Engineer: The target is an ArsR family transcriptional regulator from Spirochaetaceae.

Target sequence: MERSDLLRAEVRAGVLKAMAHPTRIYIVDLIHRTGQHCVQDLSLQVGVDASTISRHLSLLKHAGILTDRKEGTTVYYSLGCDCIGEFMTGLEKVVLAKQARENRLLESLLDRG

Starting binder sequence: GSLLDDLRQAAKDEGKEEGNPEFAEELYEAQKAVLQENGVYSSSEDMKYDFMLAHDNAVYEGVSPEDLAAEIRAIIAKYQ

Structure prediction before any mutation:
């Protein structure tokens, strides 16, 4: 593996590590579906306290997945790249395909009377 | 304000979120031990977020203190 290829893979892995938490996935999906939110909105909708939301947002922002904009005294978070939505859609397709395969395997293993 | 203060606060928040504060503290102590052993008392923002992600995901996934320690050593090596 060439060194430049390895470095590119490490950068991509870093972005994926930032998304590899159910709370962070939920936040990204919510922003994708409903638009920008502030910490207080996300705390209410996600059901975790504001300090926890702020930490997850900091991790997502640092990875480039979200961006923020200050408006008055409030900070709003939105997707850093429109492509994040396509990624979320692709991830859902992987999950559904895996489920469908497991269901077919279960059906074939069960002796139907 | 310090690196360890920031990491400790993040660990407390993740432990509370996961309902497993004792495990999150155990993982933080393993992380702290590696940082102190290697003389890491401050870091760049990139390095700090790598540490925070490693601990955060370890609590969620149930990663052992030994495996987290190995990951923290790898992060330190990445920035040397």
């Amino acid at each position: 593996m060439e060194r430049s290829d390895l470095l590119r893979a490490e950068v991509r892995a870093g972005v994926l590590k930032a998304m590899a938490h159910p709370t962070r996935i939920y936040i990204v999906d919510l922003i994708h579906r409903t638009g920008q939110h502030c910490v207080q909105d996300l705390s209410l909708q996600v059901g975790v306290d504001a300090s926890t939301i702020s930490r997850h947002l900091s991790l997502l922002k640092h990875a480039g997945i979200l961006t923020d904009r200050k408006e008055g005294t409030t900070v709003y978070y939105s997707l850093g790249c429109d492509c994040i939505g396509e990624f979320m859609t692709g991830l859902e397709k992987v999950v559904l395909a895996k489920q469908a395969r497991e269901n077919r395997l279960l059906e074939s293993l069960l002796d139907r009377g | 304000g310090s690196l360890l203060d920031d990491l400790r606060q993040a660990a407390k928040d993740e432990g509370k979120e996961e309902g497993n504060p004792e495990f999150a503290e155990e993982l933080y102590e393993a992380q702290k031990a590696v940082l102190q052993e290697n003389g890491v008392y401050s870091s760049s923002e990139d390095m700090k977020y790598d540490f925070m992600l490693a601990h955060d995901n370890a609590v969620y996934e149930g990663v052992s203190p030994e495996d987290l320690a190995a990951e923290i050593r790898a992060i330190i090596a990445k920035y040397q």

Analyst: Every structure and binding outcome we discuss is a computational prediction, not a measurement.

Engineer: What does Leu53Val do in the binder's helix 3?

Analyst: Predicted binding is essentially unchanged, so the starting sequence remains the template, the design we build on. Leucine rests against target Ala18 and Leu59. The smaller valine keeps both contacts and also meets target Lys17, suggesting that either aliphatic side chain fits.

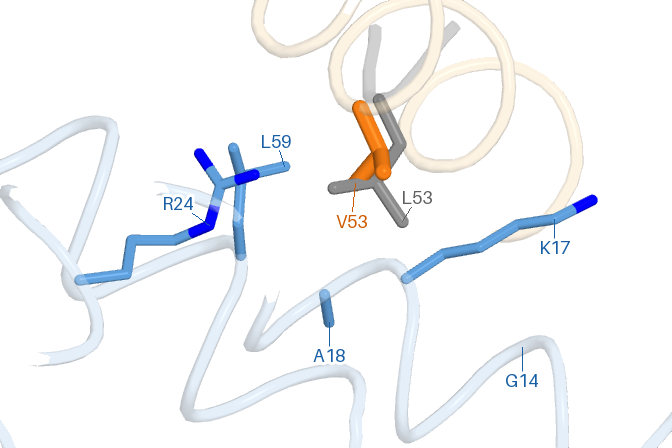
Leu53Val near target Lys17, Ala18 and Leu59, with the old side chain gray, the new one orange and target residues blue. Only one of the repeated predictions is pictured each time, with dashes for its possible hydrogen bonds; the text counts only contacts that most of the models share.

Engineer: And Asp56Trp, in the same helix?

Analyst: Predicted affinity decreases. Aspartate forms salt bridges with target Arg24 and Arg55, whereas tryptophan lies against target Thr52, Arg55, His56 and Leu59. Binder Glu14 and Glu17 also lose their bridges to Arg55, though binder Asp13 gains one. The bulky ring probably disturbs this charged network.

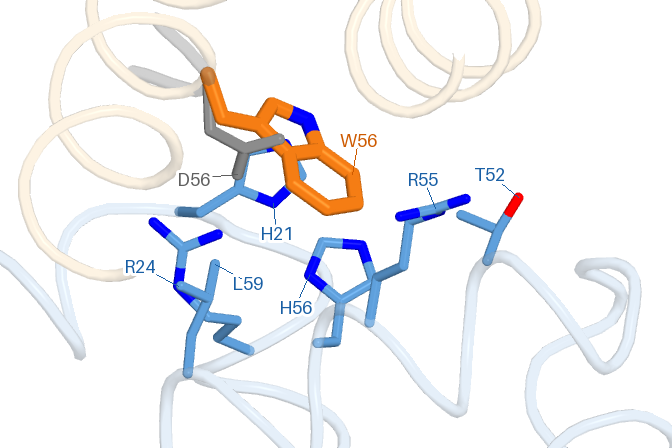
Asp56Trp among target Arg24, Thr52, Arg55, His56 and Leu59.

Engineer: What about Glu17Arg in helix 1 with Met52Gly in helix 3?

Analyst: This design is far less likely to bind, by the model, which finds no reliable placement for it. In the template, Glu17 hydrogen-bonds to target Thr23 and His56 and pairs with Arg55, while Met52 covers target Arg55 and Leu59. Charge reversal, lost packing or glycine's weakening of the helix could each contribute.

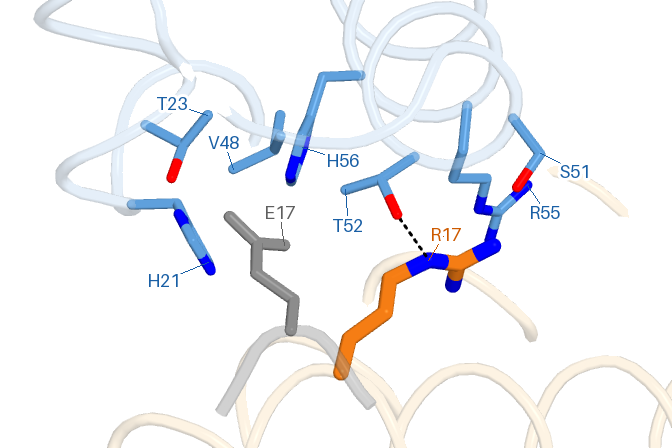
Glu17Arg near target Thr23, Arg55 and His56.

Engineer: How does Lys16Val in helix 1 fare with Leu53Phe?

Analyst: Predicted binding is sharply reduced, and the arrangement of the complex is uncertain. Valine cannot keep lysine's salt bridge to target Asp49, and phenylalanine may crowd target Ala18 and Leu59. The effects cannot be separated.

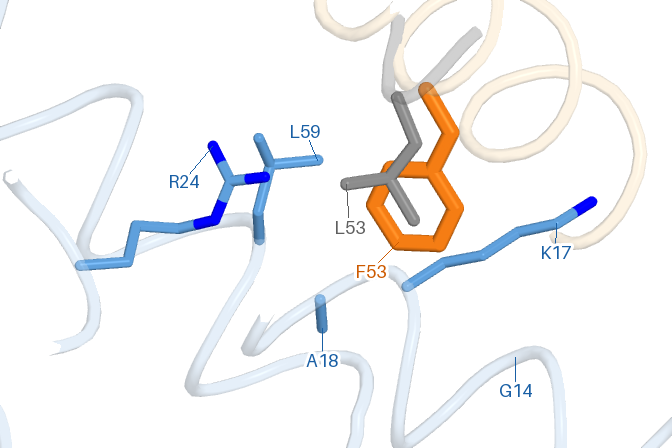
Leu53Phe beside target Ala18 and Leu59.

Engineer: What happens with Met52Asp alone?

Analyst: It is predicted to impair binding. Methionine lies against target Arg55 and Leu59, but aspartate only grazes Leu59. Binder Glu14 also loses its hydrogen bond to target His21. Nonpolar reach seems more useful here than negative charge, despite the nearby arginine.

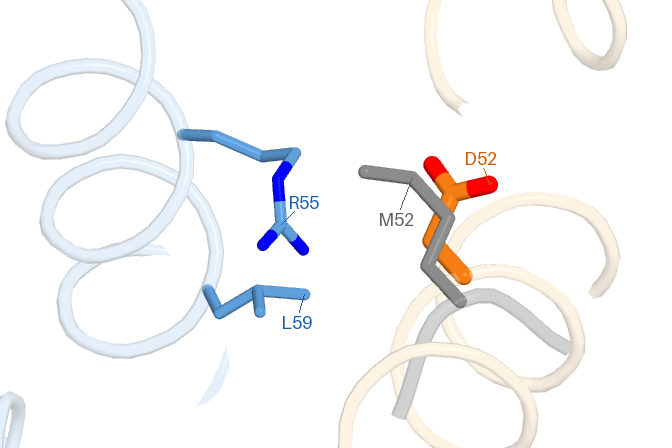
Met52Asp beside target Arg55 and Leu59.

Engineer: And Asp56His?

Analyst: Predicted affinity is lower. Histidine touches target His21 and hydrogen-bonds to target Arg24 and Arg55, replacing aspartate's salt bridges. Binder Tyr49 and Leu53 lose packing against target Leu59 and Ala18, respectively. As with tryptophan, the ring may be too large.

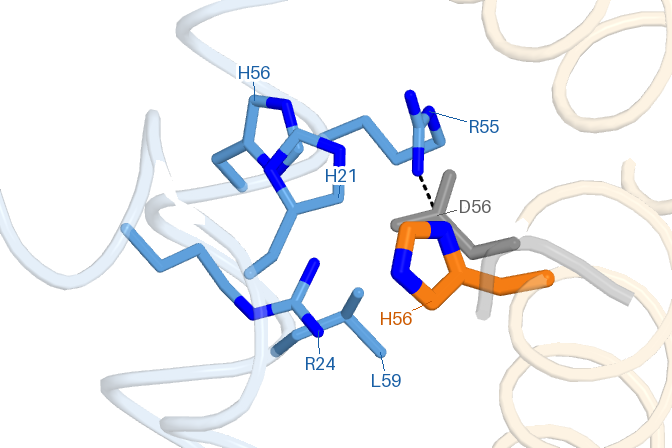
Asp56His near target His21, Arg24 and Arg55.

Engineer: What about Gln9Glu in helix 1 with Asp56Ser?

Analyst: Predicted affinity increases, and this becomes the template. Position 9 has no stable target contact before or after. Serine trades aspartate's salt bridges for a hydrogen bond to target Arg24, while binder Glu14 gains packing against target Arg55. A small polar residue may fit better, though neither change can be credited alone.

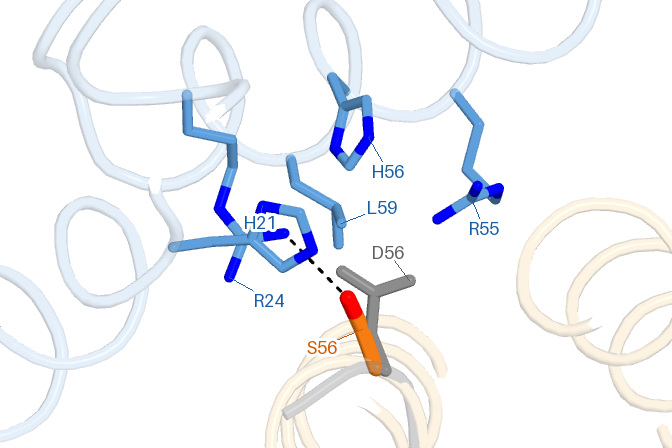
Asp56Ser near target Arg24 and Arg55.

Engineer: From there, what do Asp13Arg in helix 1 and Glu45Gly in helix 3 do?

Analyst: They are predicted to impair binding severely. Arginine keeps aspartate's contact with target Ser51, adds a hydrogen bond to it and lies against target Arg55. Position 45 only brushes target His62 either way. The contacts offer no clear explanation, though repulsion between arginines or a helix loosened by glycine is plausible.

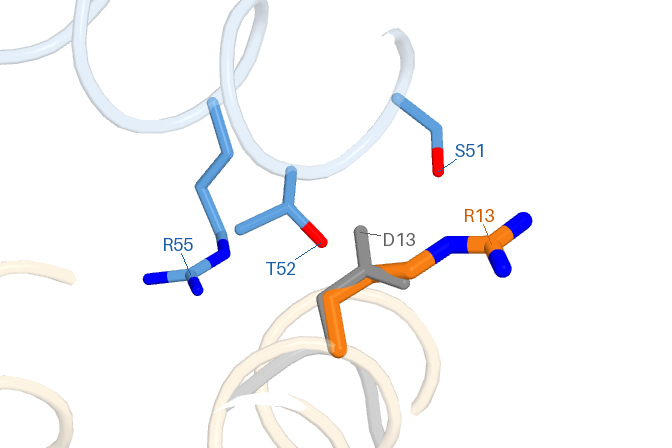
Asp13Arg near target Ser51, Thr52 and Arg55.

Engineer: How about Tyr49Gln in helix 3?

Analyst: Predicted binding is about the same, so the template stays. Tyrosine spreads across target Ser58, Leu59 and His62. Glutamine keeps the His62 contact and hydrogen-bonds to Ser58, perhaps offsetting the lost ring.

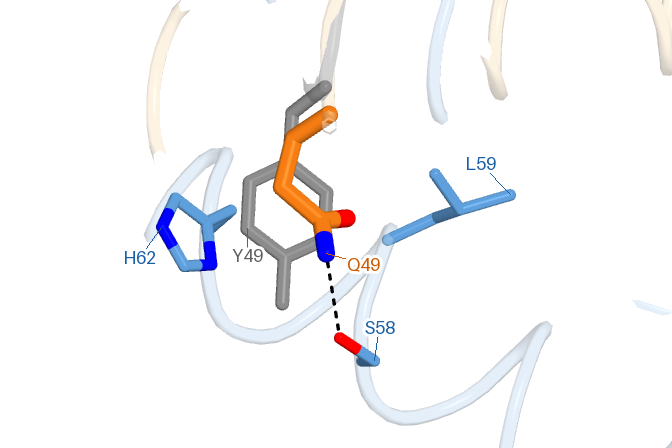
Tyr49Gln beside target Ser58, Leu59 and His62.

Engineer: What if Tyr49Gln and Leu53Val come together?

Analyst: Predicted binding is improved, and both enter the template. Glutamine now hydrogen-bonds to the backbone of target Leu59 and rests against Leu59 and His62, while valine again adds target Lys17 to leucine's contacts. Target Arg55 gains packing from binder Ala10 but loses its bridges to binder Glu14 and Glu17. Neither change helps alone, so the smaller side chains may jointly let the binder settle differently.

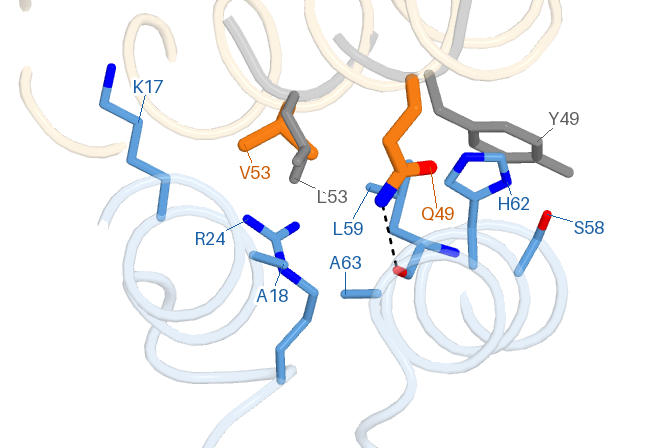
Tyr49Gln and Leu53Val with target Lys17, Ala18, Leu59 and His62.

Engineer: And Asp13Glu with Gln49Asn?

Analyst: Predicted affinity is lower. Glutamate keeps aspartate's links to target Ser51 and Arg55 but loses packing against Thr52 and Arg55. The shorter asparagine hydrogen-bonds to target His62 and gives up Leu59. Side-chain length may matter at either position.

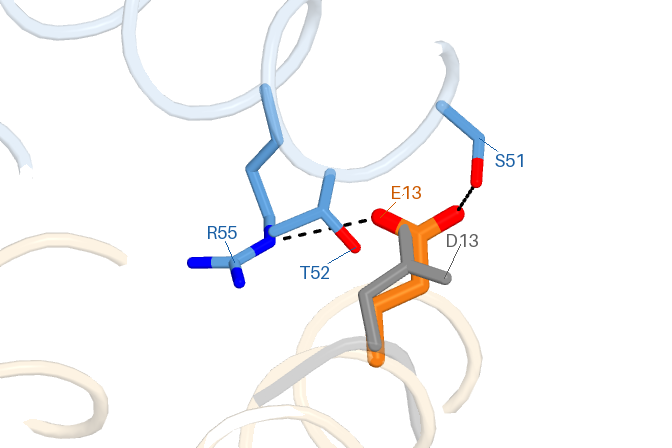
Asp13Glu near target Ser51, Thr52 and Arg55.

Engineer: What follows from Asp46Thr and Ser56Glu, both in helix 3?

Analyst: Predicted affinity decreases steeply, with no trustworthy bound structure. In the template, Asp46 hydrogen-bonds to target His62 and Ser56 to target Arg24. Glutamate may be too long for position 56, consistent with the ring substitutions, but losing Asp46 could also be responsible.

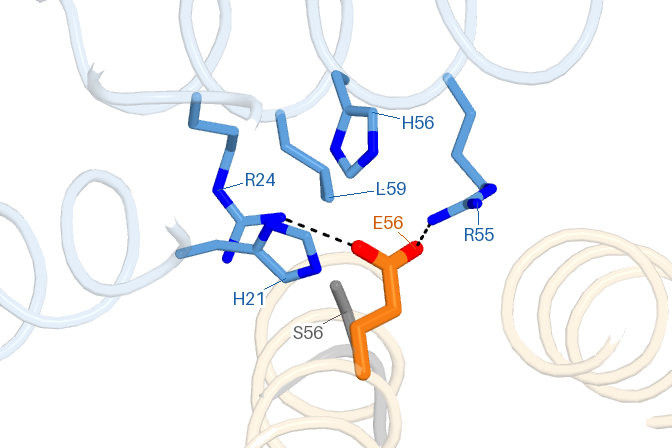
Ser56Glu near target Arg24 and Arg55.

Engineer: What does Glu17Lys do by itself?

Analyst: It makes the design much less likely to bind, by the model. Lysine retains contacts with target Thr23, Val48 and Thr52 but loses glutamate's hydrogen bond and packing with target His56. This single change suggests that an acidic hydrogen-bond acceptor suits the site far better than a positive charge.

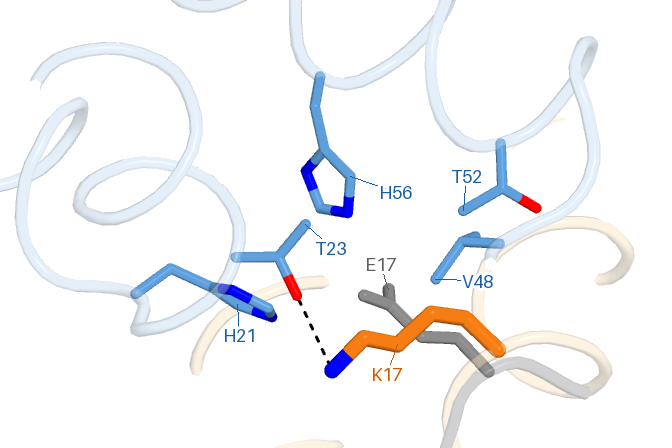
Glu17Lys among target Thr23, Val48, Thr52 and His56.

Engineer: And Glu17Lys together with Lys16Leu?

Analyst: Predicted affinity is again far below the template's, and now no dependable pose emerges. Besides the charge reversal, leucine removes the salt bridge to target Asp49, possibly leaving helix 1 poorly anchored.

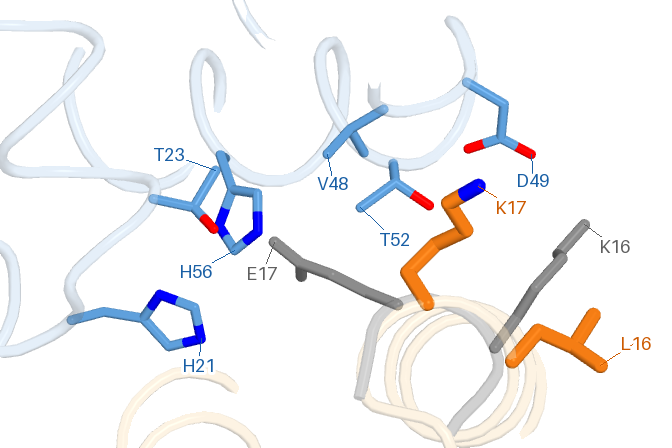
Glu17Lys and Lys16Leu near target Thr23, Asp49 and His56.

Engineer: What about His55Gln in the binder's helix 3?

Analyst: It is predicted to improve binding and joins the template. Neither side chain makes a lasting target contact, and binder Glu17 loses packing against target His56 while keeping the hydrogen bond. The contacts do not explain the gain.

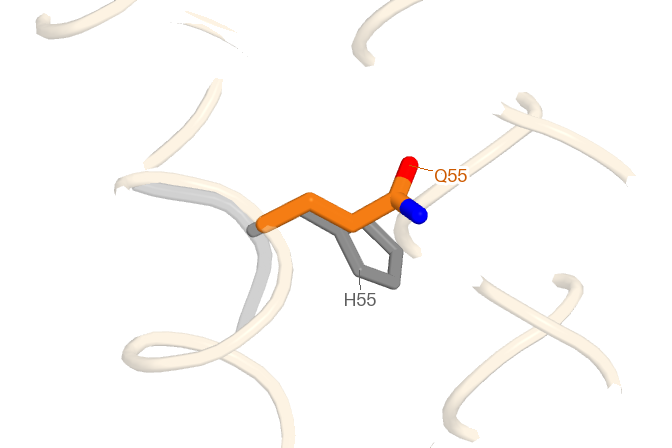
His55Gln, with no target residue close enough to draw.

Engineer: How do Asp6Glu in helix 1 and Glu26Lys in helix 2 fare?

Analyst: Predicted binding is greatly reduced, and the binder cannot be placed with confidence. Asp6 only skims target Arg55, and Glu26 has no persistent target contact, so the contacts leave this unexplained. Altered charge or helix packing within the binder might matter.

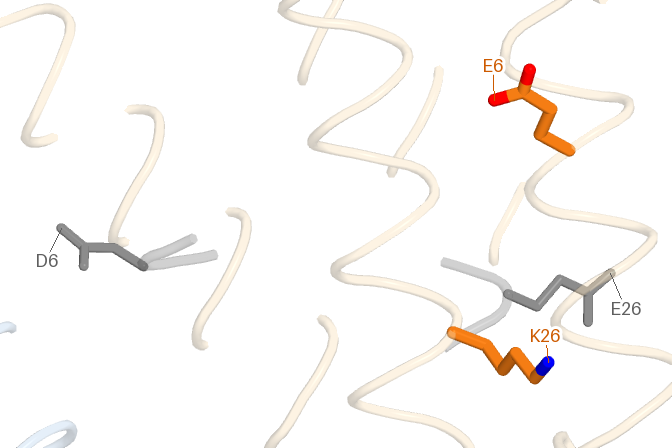
Asp6Glu and Glu26Lys laid onto the template's pose, with no target residue close enough to draw.

Engineer: And Glu9Gln with Glu45Thr?

Analyst: Predicted affinity is much lower, with no convincing complex. The original glutamates make only glancing contact with target Arg55 and His62, respectively. Both changes remove negative charge, which may weaken attraction to this basic patch.

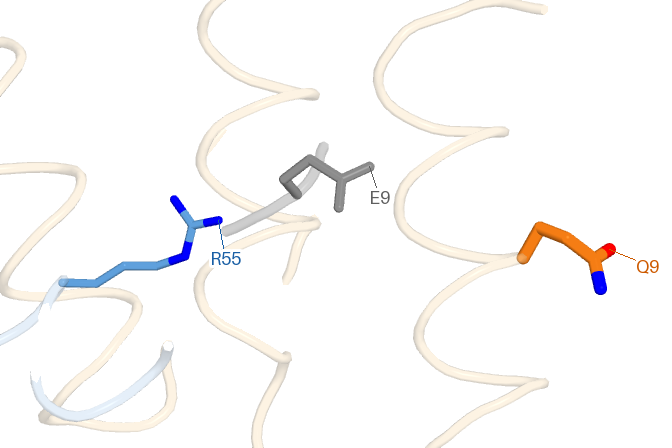
Glu9Gln laid onto the template's pose near target Arg55.

Engineer: What does Glu18Asn do in helix 1?

Analyst: Predicted binding is effectively unchanged, and the template stays. Glutamate brushes target His21, while asparagine has no consistent contact, suggesting that this interaction contributes little.

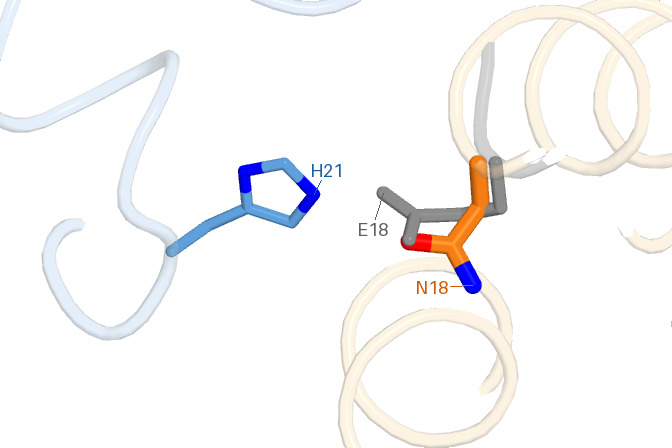
Glu18Asn near target His21.

Engineer: Which design is best overall?

Analyst: The template carrying Gln9Glu, Tyr49Gln, Leu53Val, His55Gln and Asp56Ser. Its predicted affinity is far higher than the starting design's, and its interface is modelled with confidence.

Final sequence: GSLLDDLREAAKDEGKEEGNPEFAEELYEAQKAVLQENGVYSSSEDMKQDFMVAQSNAVYEGVSPEDLAAEIRAIIAKYQ

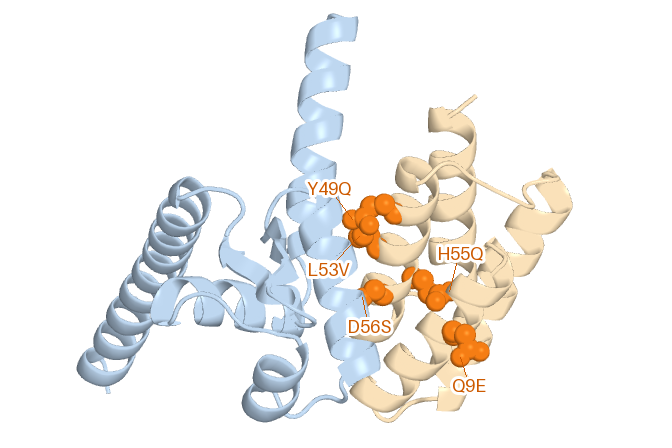
The final complex, with the target pale blue, the binder pale orange and side chains that differ from the start as orange spheres.

Engineer: What does this target want from a binder?

Analyst: On helix 1, the predictions favor an acidic Glu17 hydrogen-bonding to target Thr23 and His56. Beside it, Lys16 pairs with target Asp49, Asp13 engages target Ser51 and Arg55, and the small Ala10 rests against that arginine.

On helix 3, they favor Gln49 and a compact, nonpolar Val53 together around target Leu59, and apparently a small polar residue at 56 facing target Arg24. Binder Asp46 hydrogen-bonds to target His62. Binder Asn57 bonds to target Arg24 and the Lys17 backbone, and binder Tyr60 covers target His21 and Pro22, though no design varies these two.

The predictions disfavor positive charge at binder position 17, large side chains at 56 and aspartate in place of Met52. Paired changes also suggest caution with glycine in helix 3, replacing Lys16 or making the binder markedly less acidic.